User: What surface of the Cobetia antibiotic biosynthesis monooxygenase does this nanobody cover?

Target sequence: MIWVVATVTAKQGHGKDVFNELCAVAPTVREEDGCHAYHPCLDSERVASKDNEARPDTITVVEAWESHDALQAHRETEHMQRFRDNAGEWITDGDIRILSPAG

Starting nanobody: QVQLQESGGGLVQPGGSLRLSCAASGSLKSFISMGWYRQTPGNQRELVATIYKKGSTDYADSLKGRFTISRENAENTVYLQMNSLKPEDTAIYYCKYSEWLDDYHYDAYWGQGTQVTVSS

Here is the predicted structure of the unmutated complex.
């Protein structure tokens, strides 16, 4: 079991466009072999801490995969190619952390 | 691996036109965009124009209307039509190709650059 946290930066004013495309593909991703979680997220606007000021053009995707092979197979799917084609002009940066959970 | 071959630069008088081309070779399945940047000595590269896989375009605001980017899908080639050239357009013009490394991260390849000189 591996966890993935992706931080996706959209062009200014296009965070919702990227989020919507991720939400559109997410049900299909959850049906893939080895997918245990796939959750596109926006920052919460109702946090009582200055340390969590909402970023309107940043999307966080929280994922869990059976294995590195399952994650690699996910990246090669036709529905992820369609996502990249549809949203690619709106994405300016991405940071992907692959995590081994403790305990 | 993607390789870029640029052509079309040179010397032109003010008010003249040039057409730059950049041909990409290699696998283009991960293709995001191709475009042009330019650089004068002592300055950072600046955007000129970008064309995306689905055909949308971005231009530097000051160049829109004089410069037009287009793409030949069958040849994997982009063109920059530069009209009404001015001495301030003198620069090295670089082709840029962008492709996906994974779902959210991409990398860029740069051409060697082609000199455009607009004589005063």
């Amino acid at each position: 079991m591996i966890w993935v946290v992706a931080t996706v930066t959209a062009k200014q004013g296009h965070g919702k466009d990227v989020f919507n495309e991720l939400c559109a593909v997410a049900p299909t991703v959850r049906e893939e072999d080895g997918c245990h979680a796939y959750h596109p997220c926006l920052d919460s606007e109702r946090v009582a801490s200055k340390d969590n000021e909402a970023r309107p053009d940043t999307i966080t995707v929280v994922e869990a995969w059976e294995s590195h092979d399952a994650l690699q197979a996910h990246r090669e799917t036709e529905h992820m190619q369609r996502f990249r084609d549809n949203a690619g002009e709106w994405i300016t940066d991405g940071d992907i952390r692959i995590l081994s959970p403790a305990g | 691996q993607v390789q870029l071959q640029e052509s079309g630069g040179g010397l032109v008088q003010p008010g003249g036109s040039l057409r730059l081309s950049c041909a990409a070779s290699g696998s283009l399945k991960s293709f995001i965009s191709m475009g042009w940047y330019r650089q004068t000595p002592g300055n950072q590269r600046e955007l000129v124009a970008t064309i995306y896989k689905k055909g949308s375009t971005d231009y530097a605001d000051s160049l829109k209307g004089r410069f037009t980017i287009s793409r030949e899908n069958a040849e994997n080639t982009v063109y920059l039509q530069m009209n009404s050239l001015k001495p301030e357009d003198t620069a090295i013009y670089y082709c840029k190709y962008s492709e996906w490394l994974d779902d959210y991260h991409y990398d860029a390849y740069w051409g060697q650059g082609t000199q455009v000189t607009v004589s005063s």

Reply: It covers a helical stretch from H74 to E89 and the neighboring strands. The nanobody's CDR2 lies against target K11, D85, N86 and E89, while CDR3 reaches between helix and strands. Numbering runs sequentially along each chain, not by an antibody scheme. All structures and binding outcomes here are computed, and none is measured.

User: What does the nanobody swap I32→L do?

Reply: I32, in CDR1, only grazes target G88. The swap is expected to help, and this mutant becomes the running best. Leucine rests against G88, probably because branching farther from the backbone lets it fit more closely over the glycine.

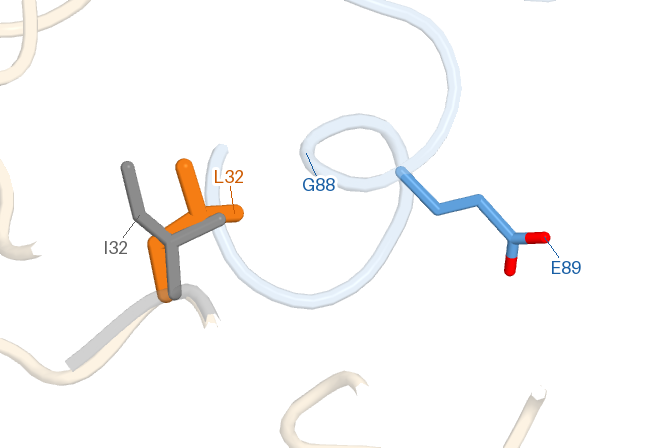
I32→L near target G88 and E89, with the old side chain gray, the new one orange and target residues blue. These views use one predicted model apiece and draw its polar contacts as dashes; a bond that most other predictions lack is treated as absent in the text.

User: What about D102→T, D103→Q and Y106→D together in CDR3?

Reply: D102 lies against target R75 and I96. D103 hydrogen-bonds to H74, touches R75 and M80, and forms a salt bridge with R84. Y106 rests on T92 and hydrogen-bonds to its backbone. Predicted binding is reduced, so the running best stands. T102 keeps the same partners, but neutral Q103 loses the hydrogen bond and salt bridge, and D106 has no steady partner. Either change could explain the result.

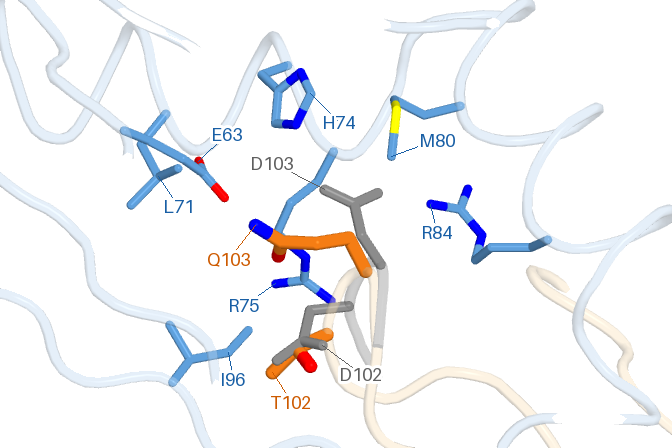
D103→Q and D102→T with target H74, R75, M80, R84 and I96.

User: How does W100→F fare?

Reply: W100, in CDR3, covers target R84, G88 and I91. The swap is predicted to destabilize the complex and is dropped. Phenylalanine misses I91, while nanobody D103 loses touch with R75 and Y106 loses its hydrogen bond to T92. New contacts, from nanobody S30 to R84 and H105 to G94, apparently fail to compensate. The larger indole may help seat the whole loop.

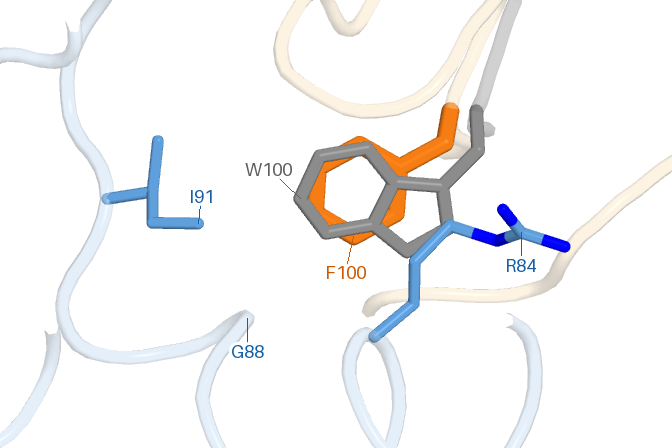
W100→F with target R84, G88 and I91.

User: And S56→Y in CDR2?

Reply: S56 hydrogen-bonds to target E89. This swap is expected to hurt, so serine stays. Tyrosine leans on E89 without that bond, and nanobody Y52 gains contact with G88. A bulky ring may be a poor fit beside the charged glutamate.

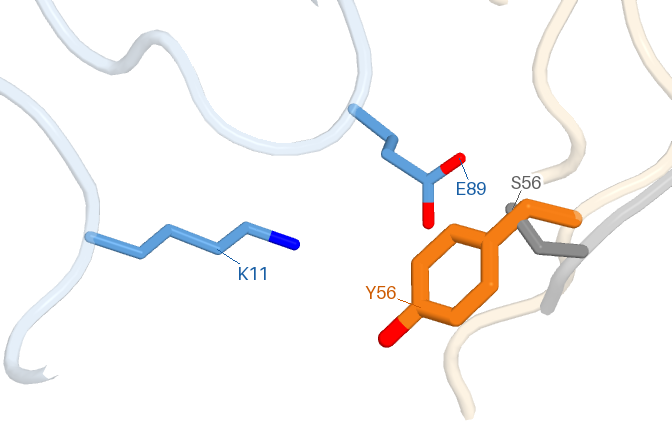
S56→Y with target K11 and E89.

User: What happens with L32→K?

Reply: L32 sits against target G88. Predicted binding is improved, making this the running best. Lysine hydrogen-bonds to the backbone of G88 and I91. Its long, amine-tipped chain likely reaches carbonyl oxygens near the helix end, to which leucine's side chain cannot donate.

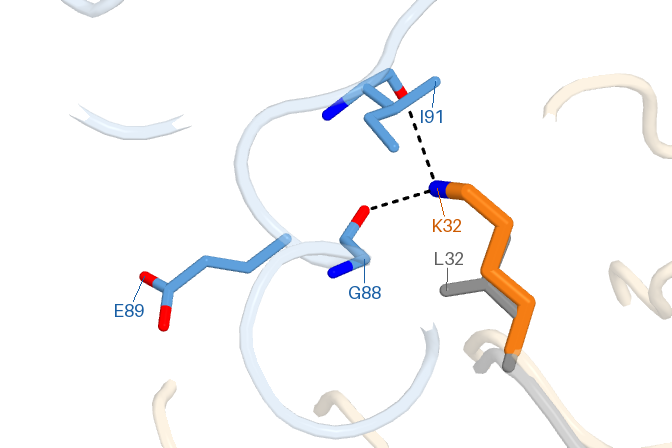
L32→K with target G88, E89 and I91.

User: How about K54→R, L101→N and Y104→G?

Reply: K54, in CDR2, touches target D85 and hydrogen-bonds to N86. In CDR3, L101 makes a backbone hydrogen bond to R75. Y104 fills a pocket lined by A6, V8, L22, F83 and I96, and hydrogen-bonds to Y38. This mutant is predicted to destabilize the complex severely and is discarded. It has no reliable docking position, so new contacts cannot be read. Emptying the hydrophobic pocket is a plausible cause, though the swaps are not separated.

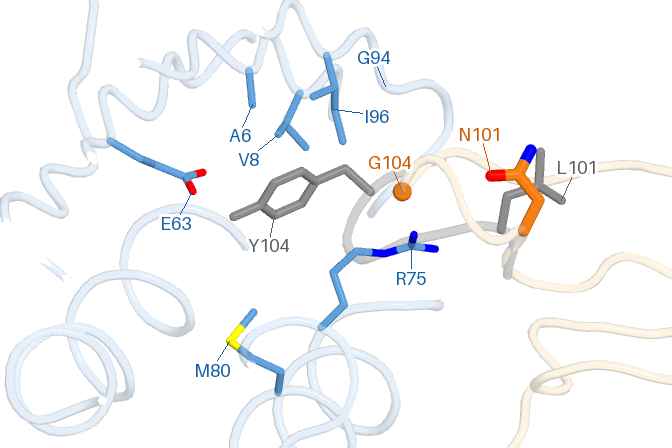
Y104→G and L101→N, overlaid on the earlier design's pose, with target A6, V8, R75, M80 and I96.

User: What does D102→N do alone?

Reply: In the running best, D102 touches target R75. Predicted binding is essentially unchanged, and aspartate stays. Asparagine touches both R75 and I96. The negative charge seems dispensable here, despite the neighboring arginine.

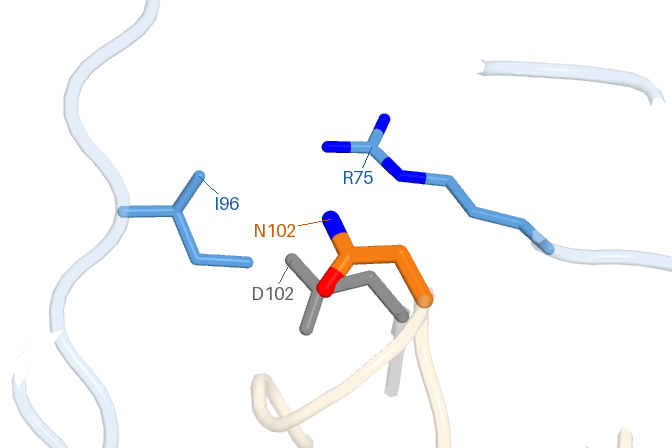
D102→N with target R75 and I96.

User: And K32→M, D102→S and H105→T together?

Reply: K32 hydrogen-bonds to the backbone of target G88 and I91, D102 touches R75, and H105 in CDR3 just brushes G94. The combination is predicted to stabilize the complex, and all three swaps enter the running best. M32 only skims G88 and I91, S102 still touches R75, and T105 settles against G94 and I96. Compact, branched threonine may suit this strand surface, but no swap can be credited individually.

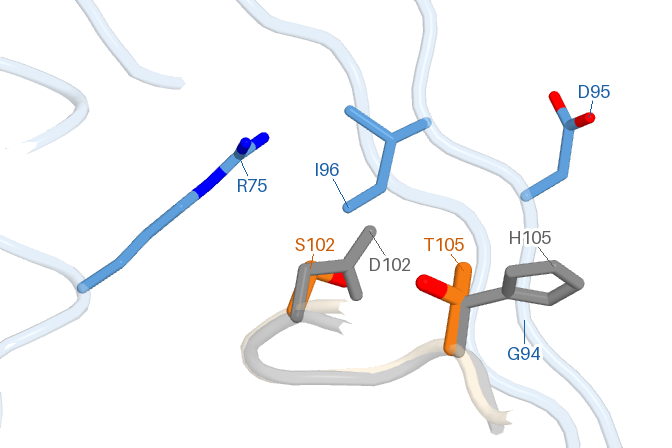
D102→S and H105→T with target R75, G94, D95 and I96.

User: What about K54→R by itself?

Reply: K54 lies against target D85 and hydrogen-bonds to N86. The swap is expected to make little difference and is not kept. Arginine reproduces both interactions, as might be expected of another long, positive donor. That suggests L101→N, Y104→G or both drove the earlier loss of a reliable pose.

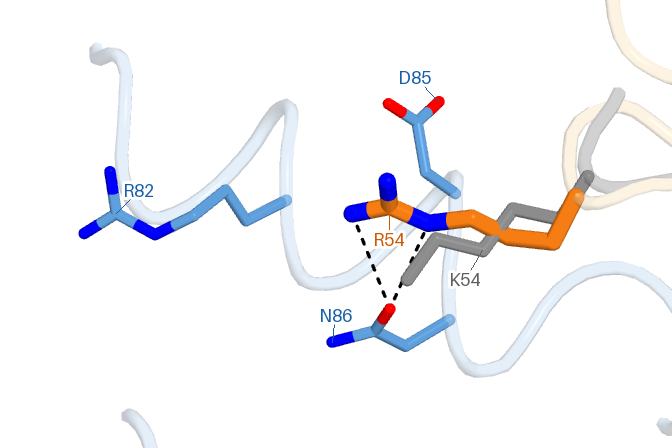
K54→R with target R82, D85 and N86.

User: How does Y52→K fare in CDR2?

Reply: Y52 rests on target E89. Predicted binding is sharply reduced, so tyrosine stays. Lysine still touches E89 and adds hydrogen bonds to the backbone of G88, E89 and I91, while nanobody T105 gains contact with D95. These gains do not explain the result. Perhaps the rigid ring provides support that a flexible chain cannot.

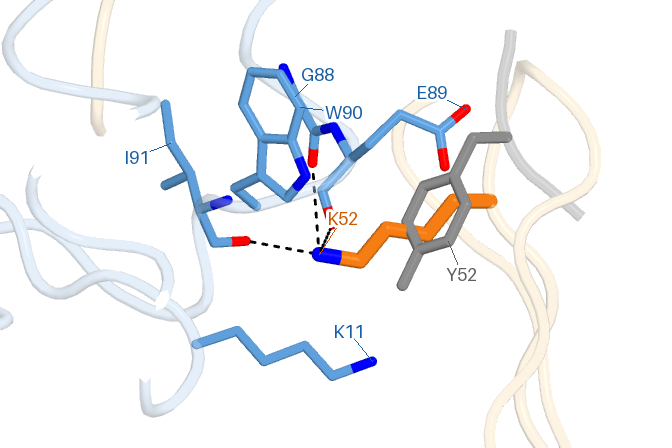
Y52→K with target K11, G88, E89, W90 and I91.

User: What about M32→L, S56→G and D103→E?

Reply: M32 skims target G88 and I91, and S56 hydrogen-bonds to E89. D103 touches M80, hydrogen-bonds to H74 and pairs with R84. Together the swaps are expected to hurt, and none is kept. L32 rests on G88, while G56 hardly reaches E89. E103 touches R75 and M80, but loses the H74 bond, switches its salt bridge to R75 and approaches negatively charged E63. The longer acid may overshoot its site, although the other swaps could contribute.

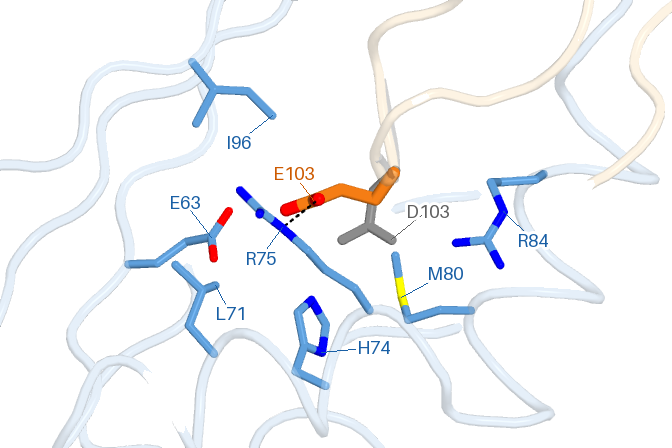
D103→E with target E63, H74, R75, M80 and R84.

User: And W100→I?

Reply: W100 now covers target R84 and G88. A large reduction in binding is predicted, so the running best holds. Isoleucine touches only R84. Nanobody M32 closes onto G88 and Y104 gains V61, but D103 ends up near E63, a like charge. Hydrophobicity alone seems unable to replace a broad, flat ring.

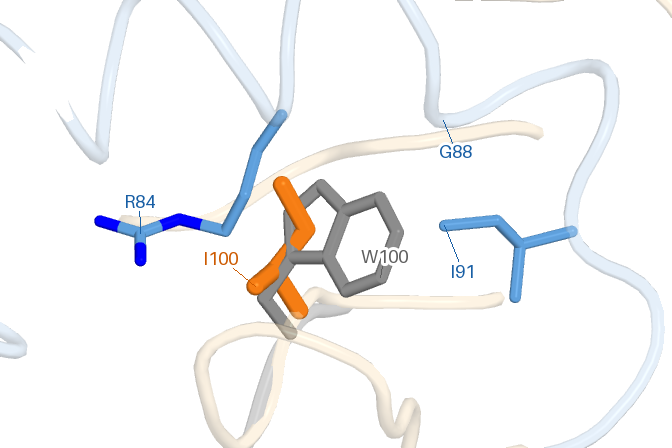
W100→I with target R84, G88 and I91.

User: What does W100→Y do?

Reply: It replaces the same indole over target R84 and G88. This is expected to hurt badly, and tryptophan stays. Tyrosine keeps both partners and hydrogen-bonds to the R84 backbone, but nanobody S102 loses R75 and Y106 no longer rests against T92. As with phenylalanine, contacts slip elsewhere in CDR3, suggesting that tryptophan's particular shape positions the loop.

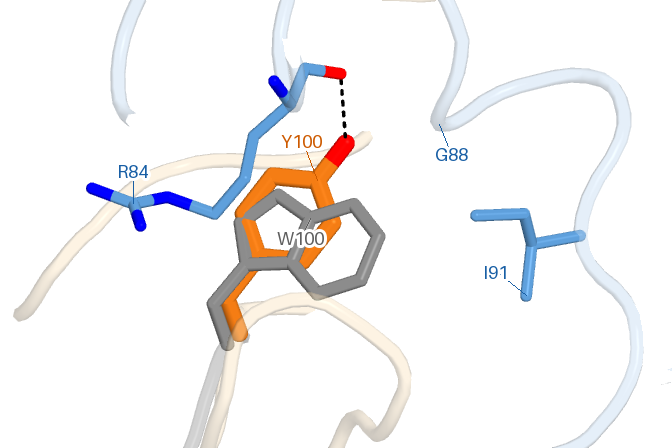
W100→Y with target R84, G88 and I91.

User: How about Y106→G?

Reply: Y106 lies on target T92 and hydrogen-bonds to its backbone. The swap is predicted to destabilize the complex and is left out. Glycine makes no lasting contact, like aspartate before it. Tyrosine probably supplies the reach and surface needed to hold this strand.

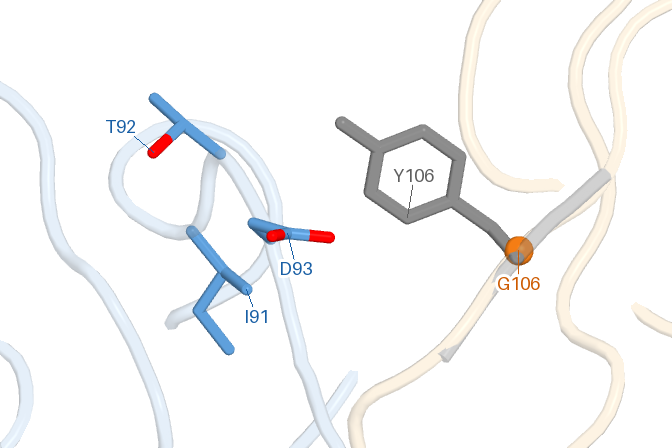
Y106→G with target I91, T92 and D93.

User: And Y104→L?

Reply: Y104 fills the pocket of target A6, V8, L22, F83 and I96, hydrogen-bonding to Y38. Predicted binding is reduced, so tyrosine remains. Leucine reaches only V8 and F83 and cannot make the hydrogen bond. Nanobody D103 also loses its R84 salt bridge and nears E63. Underfilling the pocket likely unsettles the neighboring residue too.

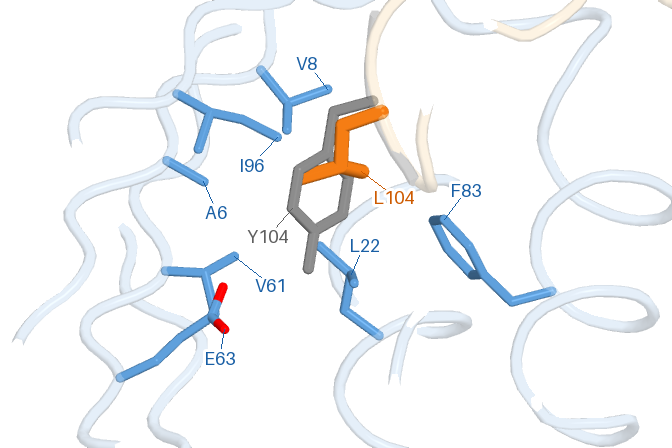
Y104→L with target A6, V8, L22, F83 and I96.

User: What happens with S56→A?

Reply: S56 hydrogen-bonds to target E89. Predicted binding is about the same, and serine is retained. Alanine touches E89 without the bond, and nanobody Y52 gains contact with G88. Considering the tyrosine mutant too, small size seems to matter more here than the hydroxyl.

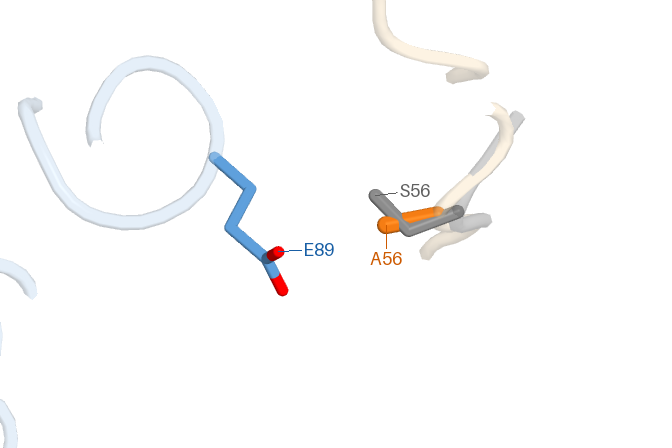
S56→A with target E89.

User: Which design is best overall?

Reply: It is the mutant carrying I32→M, D102→S and H105→T relative to the start. Its predicted binding is greatly improved over the starting nanobody, though the modelled interface is only moderately confident.

Its sequence: QVQLQESGGGLVQPGGSLRLSCAASGSLKSFMSMGWYRQTPGNQRELVATIYKKGSTDYADSLKGRFTISRENAENTVYLQMNSLKPEDTAIYYCKYSEWLSDYTYDAYWGQGTQVTVSS

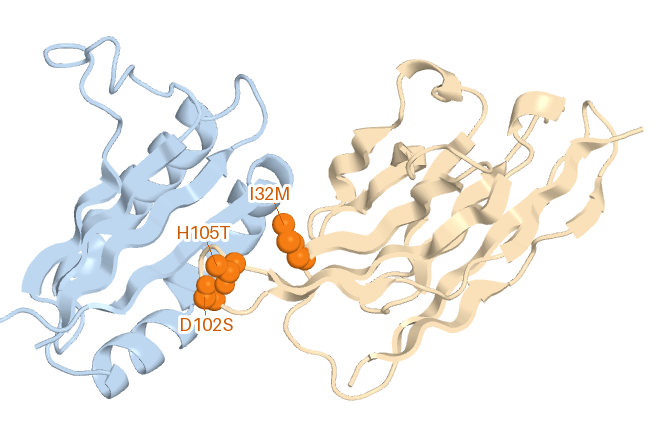
The whole final complex, with the target pale blue, the nanobody pale orange and side chains that differ from the start as orange spheres.

User: What does this target want from a binder?

Reply: The predictions favor a CDR3 anchored by aromatic residues: W100 over target R84 and G88, Y104 in the hydrophobic pocket with its bond to Y38, and Y106 on T92. The short acid D103 appears suited to H74 and R84, though it is only ever swapped alongside other residues. Small S102 and T105 are favored as a package with M32. At position 32, single swaps favor leucine over isoleucine and lysine over leucine.

In CDR2, the predictions favor Y52 against target E89, serine or alanine at 56, and lysine or arginine at 54. Nanobody K53 and D58 form salt bridges with target D85 and K11, but their importance is untested.

The predictions argue against shrinking the aromatic anchors, adding bulk at 56 and, more tentatively, bringing an acid close to target E63. They also caution against trading a well-fitting ring for extra hydrogen bonds, as lysine at 52 and tyrosine at 100 do.